Q: The target is a phage head morphogenesis domain-containing protein from Pseudomonadota, and the binder is a 77-residue minibinder.

Target sequence: MLSTVKFNSAKVTNAVKADLRANIDKLPEFDGSHFELIYDSALASIQAGRKLSILYQAIIKLAVPSMTKIRAGEIAEFLNNQATAIMEQEQQLALGITHAFWCYSSAPCMAHPKNPSEEEIKQDKAHKAADGKRYEVATGMYLDNSWTLPGRGWGCKCYSRSVIPGLA

Starting binder, the first baseline: NEDFSKYISEQEKRNKEREKFLKEHPIDGTYEENFKKLASLIKEVKARKGNKPSKEEILEIKKLYYYLAGSHIFYID

Predicted complex (target, then binder):
């Protein structure tokens, strides 16, 4: 039986797990009592092939007093996409894929698209301008004064599309 | 949260399309075996003059990549 979830779980590296833990640790909404549940739920979302609803529902169930549905969605997107961006980079490199295209999705790279900050507008413009541009997978693309990958960054919804030699 | 719901719906749609494709193109073997097979195919294409895969190689690469990467999308066209 073929499943997106079951076969991806064996390939979450210690580097991805460490990154995920660090990203949860940066979130002010959670304390130590929440940490392992959020980590386990984020990992389950990743292993289910980026099923963000698993993580979103886990965040909502914690009933954190200051947590809104909007904020929970932002966190779910952030934690999953940060980790999966590294996982995609790792898989690309392990397969001998050295280049990819930066792809701007159908949704803006903004956490608050209806009332965006100047920083969110600047990020979205830079990522939209990066659409279709080729980058070295090992290095990433220099955007927003840092080397980054599609899907890394608060509210980033960009993705990577591998270049297979001869298919460019 | 309309933007979040739209994003989730798009991800679920892509997952369903991937599952449909893999049902039509079943993969035998373990994850590790198929990872090595894909790595070998990419290495062969990289070594070939012009880096041009055959139609059969393109389909096999797409099947294996969908199987291994989950949500990753080839630039094949």
């Amino acid at each position: 039986m073929l499943s997106t979830v079951k076969f991806n779980s064996a390939k979450v590296t210690n580097a991805v797990k460490a990154d995920l833990r660090a990203n949860i640790d940066k979130l002010p909404e959670f304390d130590g009592s929440h940490f392992e549940l959020i980590y386990d739920s984020a990992l389950a979302s990743i292993q289910a092939g980026r099923k963000l609803s698993i993580l979103y529902q886990a965040i909502i169930k914690l009933a954190v007093p200051s947590m809104t549905k909007i904020r929970a969605g932002e966190i779910a997107e952030f934690l999953n996409n940060q980790a999966t961006a590294i996982m995609e980079q790792e898989q690309q490199l392990a397969l001998g894929i050295t280049h990819a295209f930066w792809c701007y999705s159908s949704a803006p790279c903004m956490a608050h698209p209806k009332n965006p900050s100047e920083e969110e507008i600047k990020q979205d413009k830079a990522h939209k301008a990066a659409d279709g541009k080729r980058y070295e997978v090992a290095t990433g693309m220099y955007l927003d004064n840092s080397w980054t990958l599609p899907g890394r960054g608060w509210g980033c919804k960009c993705y990577s599309r591998s270049v297979i030699p001869g298919l460019a | 949260n309309e933007d979040f719901s739209k994003y989730i719906s798009e991800q679920e749609k892509r997952n369903k399309e991937r599952e449909k494709f893999l049902k039509e193109h079943p993969i035998d073997g373990t994850y590790e075996e198929n990872f090595k097979k894909l790595a070998s195919l990419i290495k062969e294409v990289k070594a070939r003059k012009g880096n041009k895969p055959s139609k059969e190689e393109i389909l096999e690469i797409k099947k294996l990549y969908y199987y291994l990467a989950g949500s990753h999308i080839f630039y094949i066209d």

All structures and all effects on binding discussed here are computed estimates; none is a laboratory measurement. With respect to the target, is the variant with D to N at position 3, I to E at position 8, N to E at position 15 and I to G at position 73 predicted to bind more tightly than the baseline?

A: Yes, tighter binding is predicted, and all four mutations enter the baseline. On helix 1, I8 only grazes target L52 and S53, whereas E8 forms a salt bridge with target R50, despite lying near the like-charged E77. N3 gives up D3's contact with target P113, and E15 loses N15's H-bond to the backbone of G49. In the loop before the C-terminal strand, G73 touches the target as lightly as I73 did, while nearby Y75 gains backbone pairing with target I164. The new charge pair may help, but the four mutations can't be separated.

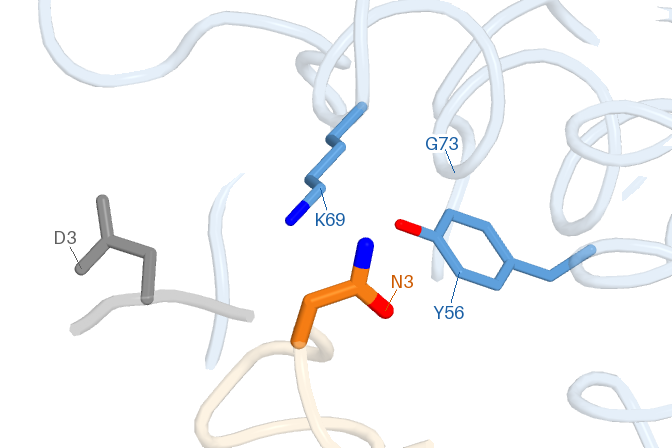
D to N at position 3, with the old side chain gray, the new one orange and target residues Y56, K69 and G73 blue; the old binder is laid onto the new pose. Dashes in these pictures mark polar contacts in a single prediction; some don't hold up in repeat predictions, and the text doesn't count them.

Q: My supervisor asked me to check this one: with K to P at position 52, Y to H at position 65 and Y to E at position 75, is it a better binder than the baseline?

A: No, it is predicted to be a poorer binder, so the baseline stands. On helix 3, Y65 holds target S162 with an H-bond and close contact; H65 only brushes it. On the strand, E75 gains a salt bridge with target R161 and keeps the backbone pairing with S162 and I164. P52, in a loop, adds only light touches. The weakened hold on S162 may outweigh the new charge pair, though the mutations came together.

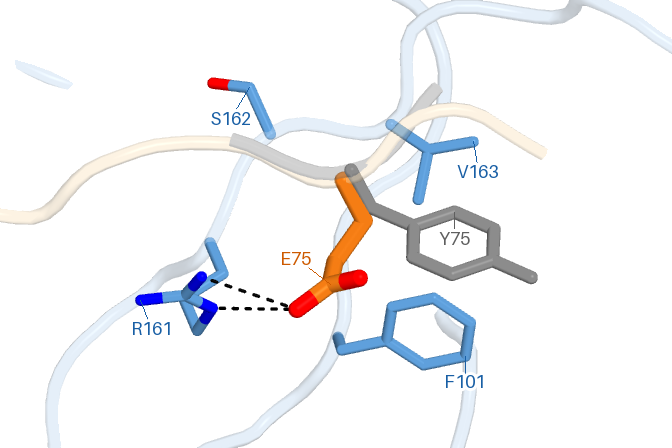
Y to E at position 75, with target residues F101, R161, S162 and V163.

Q: Is the variant with F to Y at position 4, Y to H at position 65 and A to L at position 69 a stronger binder?

A: Yes, it is predicted to be stronger, and it becomes the baseline. On helix 3, A69 grazes the target, while L69 rests against Q91, Q92 and L95. This time H65 keeps both the H-bond and the contact with S162. On helix 1, Y4 trades target L52 for K157. The pose shifts, and E8 loses its salt bridge with R50. The larger greasy surface at position 69 plausibly helps, but no mutation is isolated.

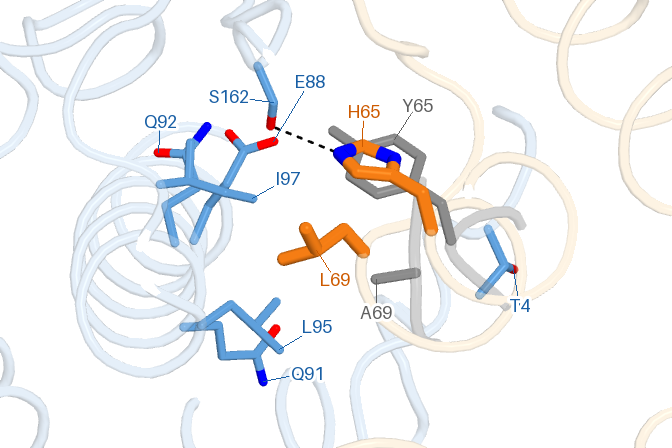
A to L at position 69 and Y to H at position 65, with target residues T4, E88, Q91, Q92, L95, I97 and S162.

Q: What happens to binding of the target when the binder carries L to A at position 69 and D to E at position 77?

A: Binding is predicted to deteriorate, and neither mutation is kept. A69 loses the contacts with target Q91, Q92 and L95, leaving only light touches. Near the C-terminus, E77 keeps the salt bridge with target R134 but loses backbone pairing with L167. Alanine is probably too small to fill leucine's place, though the change at 77 may contribute.

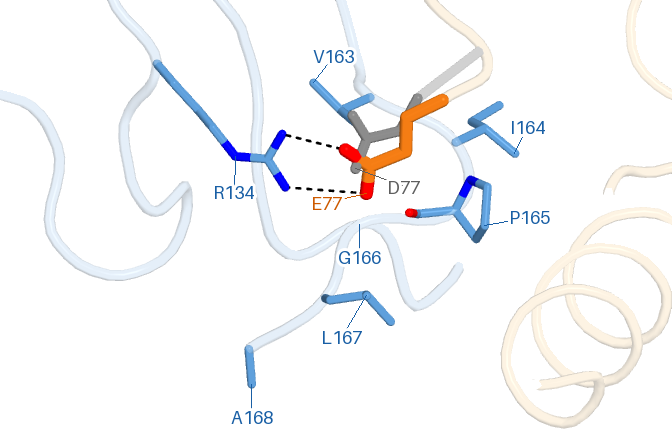
D to E at position 77, with target residues R134, V163, I164, P165, G166, L167 and A168.

Q: Tighter or looser binding after Y to W at position 31, K to M at position 46 and G to I at position 73?

A: Much looser, by prediction, so the baseline is unchanged. On helix 2, Y31 touches target N8 and H-bonds to Q91; W31 touches K11 and Q91 without that bond. M46 still lies against target P165 but loses K46's H-bond to the backbone of G96. I73 loses the backbone pairing G73 makes with S162. Lost polar contacts at all three positions probably add up, and the pose moves as well.

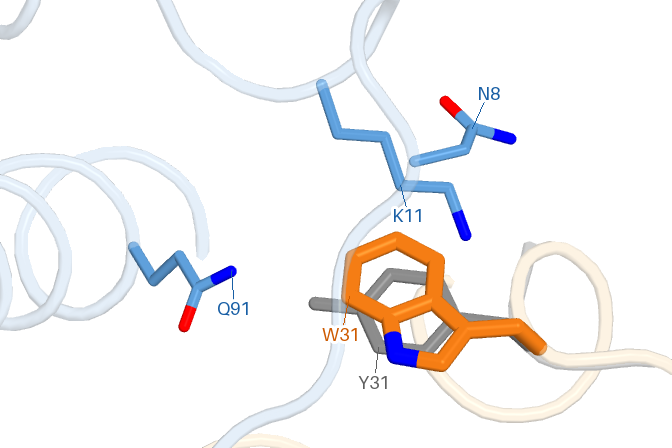
Y to W at position 31, with target residues N8, K11 and Q91.

Q: I'm planning to introduce R to W at position 18, Y to H at position 31, V to W at position 45 and G to Q at position 73. What happens to binding?

A: Binding is predicted to decrease sharply, and the baseline stays. H31 sits against target S9, without Y31's contact with N8 or H-bond to Q91. Q73 loses the backbone pairing with S162. W45, on helix 2, does gain contact with target L167, but W18 finds no lasting partner, just like R18 before it. The added aromatic bulk apparently doesn't make up for the lost H-bonds.

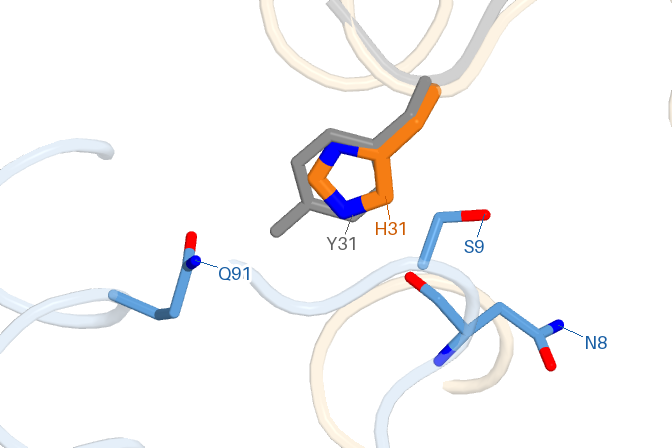
Y to H at position 31, with target residues N8, S9 and Q91.

Q: With respect to the target, does the variant with N to L at position 3, E to K at position 32, K to P at position 46 and G to F at position 70 bind more tightly than the baseline?

A: No; weaker binding is predicted, and the baseline holds. F70, in the loop after helix 3, gains contact with target F7 and R50, plus a backbone H-bond to E88. But P46 can't replace K46's H-bond to the backbone of G96, and proline suits the middle of a helix poorly. L3 and K32 lose the light touches of N3 and E32. Proline is a plausible culprit, but it isn't tested alone.

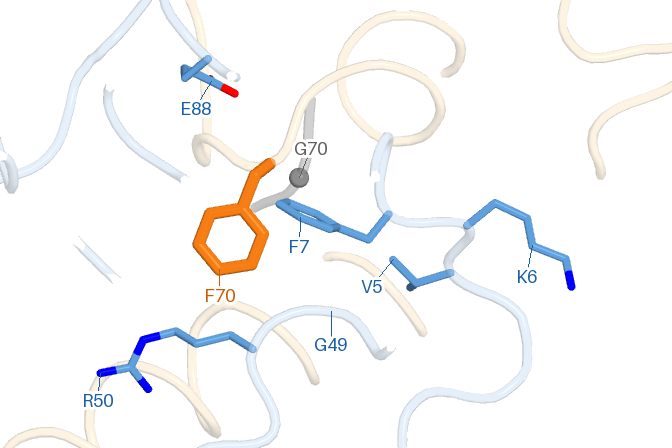
G to F at position 70, with target residues V5, K6, F7, G49, R50 and E88.

Q: Is the variant with E to S at position 8 and L to F at position 69 a better binder than the baseline?

A: No, it is predicted to be a poorer one, and the baseline remains. F69 actually touches more of the target than L69, adding E88 and I97 to Q91, Q92 and L95. S8 loses only a light touch on L2. Elsewhere, the backbone H-bond from Y7 to S106 and A39's contact with L95 disappear. The bulkier ring may disturb its surroundings, but the contacts don't settle the matter.

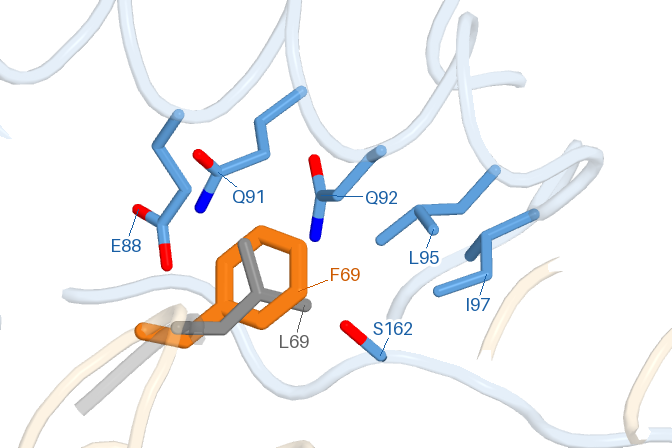
L to F at position 69, with target residues E88, Q91, Q92, L95, I97 and S162.

Q: Is the variant with E to Y at position 8, R to W at position 18, F to L at position 35 and L to F at position 38 a stronger binder?

A: No, it is predicted to be a much weaker binder, and nothing carries over. On helix 2, L35 keeps target L95 but loses A94, while F38 keeps L95 and adds I97. On helix 1, Y8 gains an H-bond to target E77 and W18 touches F7. Y7, though, loses its contacts with S105 and S106 as the pose moves. With so many gains, the contacts don't explain the size of the drop.

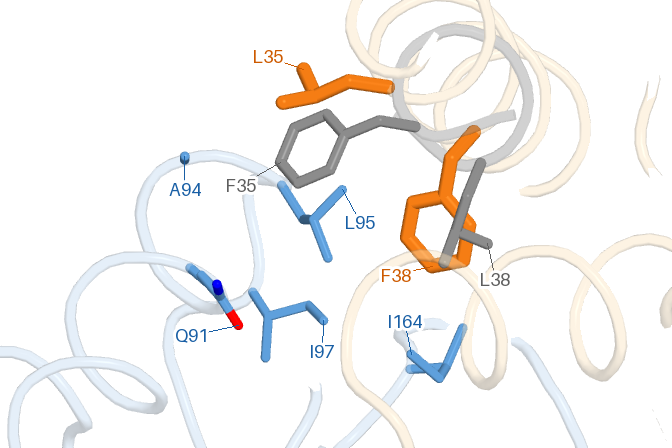
F to L at position 35 and L to F at position 38, with target residues Q91, A94, L95, I97 and I164.

Q: What happens to binding when the binder carries E to M at position 32, A to V at position 39 and I to V at position 42?

A: Binding is predicted to deteriorate badly, leaving the baseline as it was. I42, on helix 2, lies against target L95, I97 and I164; V42 merely grazes P165. V39 keeps A39's contact with L95, and M32 loses a light touch on K11. The shorter valine at 42 probably leaves a gap in a greasy patch, though backbone pairing between G73 and S162 is lost too.

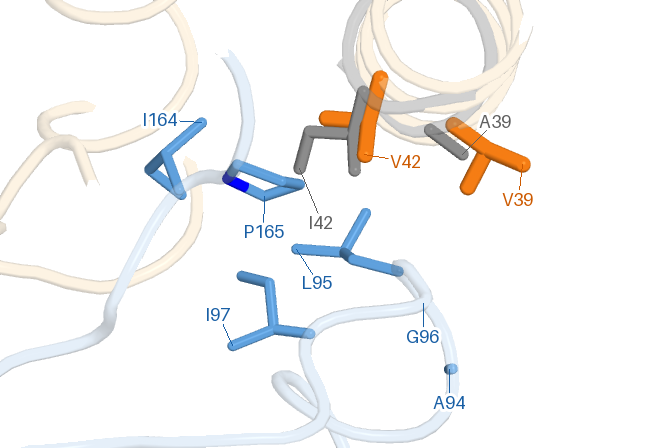
I to V at position 42 and A to V at position 39, with target residues A94, L95, G96, I97, I164 and P165.

Q: Tighter or looser after R to L at position 18 and Y to H at position 31?

A: Looser, by prediction, and the baseline stands. H31 again moves to target S9, giving up N8 and the H-bond to Q91. Neither R18 nor L18 has a lasting target contact. Losing tyrosine's H-bond is the likelier cause, but the pose also shifts, and I42 loses L95.

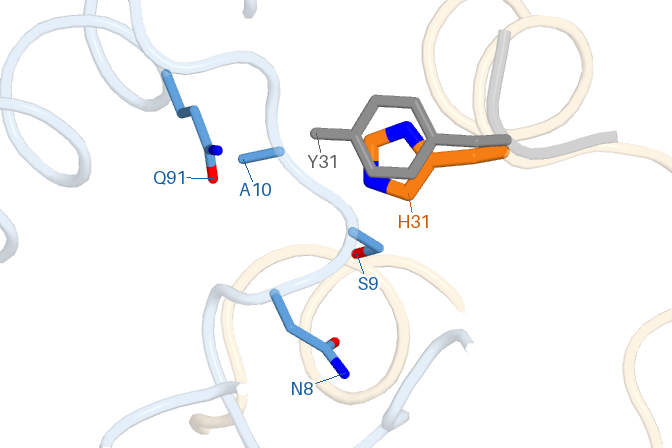
Y to H at position 31, with target residues N8, S9, A10 and Q91.

Q: I'm planning to introduce A to K at position 39 and Y to E at position 75. What happens to binding?

A: Binding is predicted to increase, and both mutations join the baseline. K39 keeps the contact with target L95 and adds an H-bond to the backbone of A94. E75 keeps F101 and the backbone pairing with S162 and I164, and gains a salt bridge with R161. Y7 swaps its backbone H-bond to S106 for an H-bond to N81. Opposite charges at 75 and R161 plausibly help; how much comes from K39 is unknown.

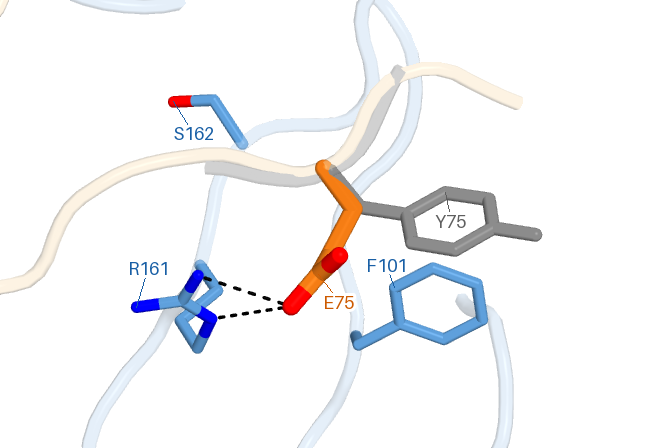
Y to E at position 75, with target residues F101, R161 and S162.

Q: With respect to the target, does the variant with E to N at position 10, Y to W at position 67 and F to W at position 74 bind more tightly than the baseline?

A: No; weaker binding is predicted, and the baseline stays. On helix 1, N10 loses E10's H-bond to target S106. W74, on the strand, keeps every contact of F74, and W67 only grazes the target, as Y67 did. The shorter side chain at 10 may no longer reach S106 properly, but the trial doesn't isolate it.

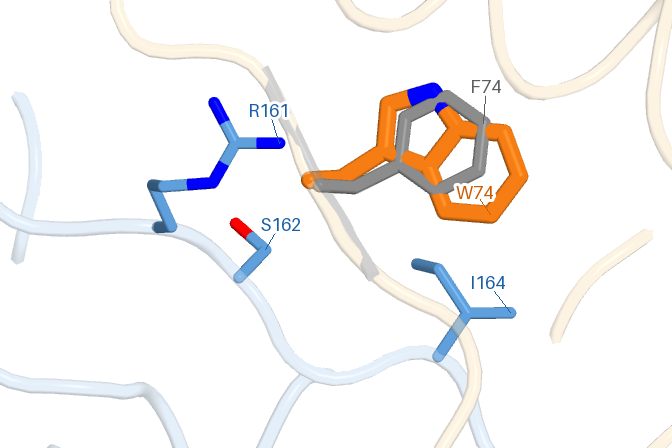
F to W at position 74, with target residues R161, S162 and I164.

Q: Is the variant with K to R at position 6, F to K at position 74 and E to K at position 75 a better binder than the baseline?

A: No, a poorer one is predicted, and the baseline is kept. K75 loses everything E75 had: the salt bridge with target R161, the contact with F101 and the backbone pairing. K74 leaves S162 and I164 and ends up against R161. R6, on helix 1, does gain an H-bond to the backbone of S106. Two positive charges introduced near a positive arginine are a likely problem.

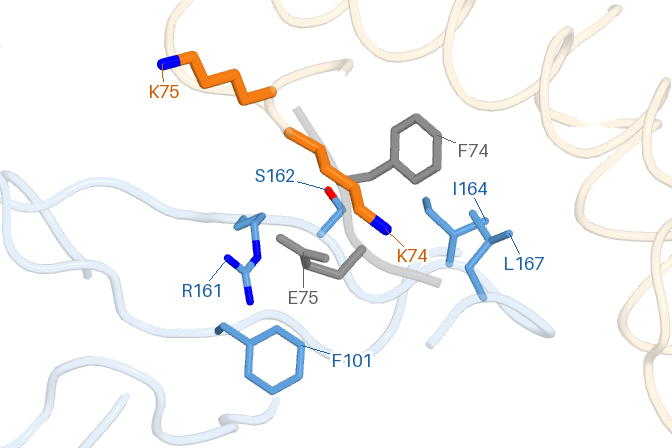
F to K at position 74 and E to K at position 75, with target residues F101, R161, S162, I164 and L167.

Q: Is the variant with E to R at position 2, L to N at position 22, E to L at position 75 and D to S at position 77 a stronger binder?

A: No, it is predicted to be far weaker, so the baseline is not replaced. L75 and S77 lose all lasting contact, including the salt bridges with target R161 and R134 and the strand's backbone pairing. N22, on helix 1, loses L22's contact with V5, and R2 sits near the like-charged K114. Removing both negative charges opposite arginines probably hurts, within a wider shift of the pose.

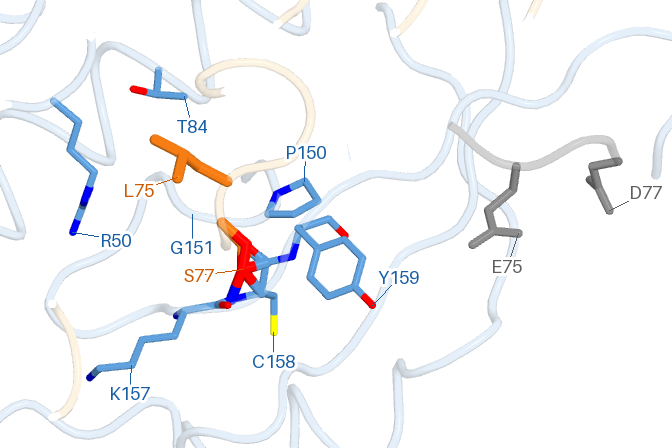
D to S at position 77 and E to L at position 75, with target residues R50, T84, P150, G151, K157, C158 and Y159; the old binder is laid onto the new pose.

Q: Which design ends up best?

A: The one that gained K39 and E75, predicted to bind far better than the starting binder.

Best design: NENYSKYESEQEKREKEREKFLKEHPIDGTYEENFKKLKSLIKEVKARKGNKPSKEEILEIKKLHYYLLGSHGFEID

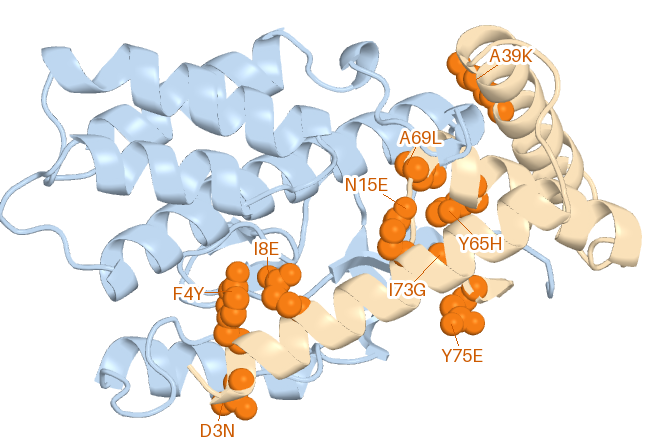
The whole final complex, with the target pale blue, the binder pale orange and the side chains that differ from the start shown as orange spheres.

Q: So what does this target want from a binder?

A: The predictions favor a C-terminal strand that pairs with the target's S162 and I164 through its backbone, with acids at 75 and 77 facing R161 and R134. E75 fared badly in one combination and well in another, so its company matters; lysine or leucine there did worse. At 77, aspartate is favored over glutamate or serine. Keep F74, and keep G73, since isoleucine and glutamine both lost its pairing.

Helix 2 needs greasy side chains against L95 and I97: F35, L38 and especially I42. Around them, Y31 should keep its H-bond to Q91, which neither tryptophan nor histidine preserved, and K46 its H-bond to the backbone of G96. K39 looks useful as well. On helix 3, leucine at 69 is favored over both the smaller alanine and the bulkier phenylalanine, and H65 works when it holds S162. On helix 1, E10 suits S106.

Avoid positive charge near R161, proline at 46 and trimming at 42. Most mutations were tested in groups, so these are leanings, not proofs. Extra contacts alone did not guarantee a better prediction.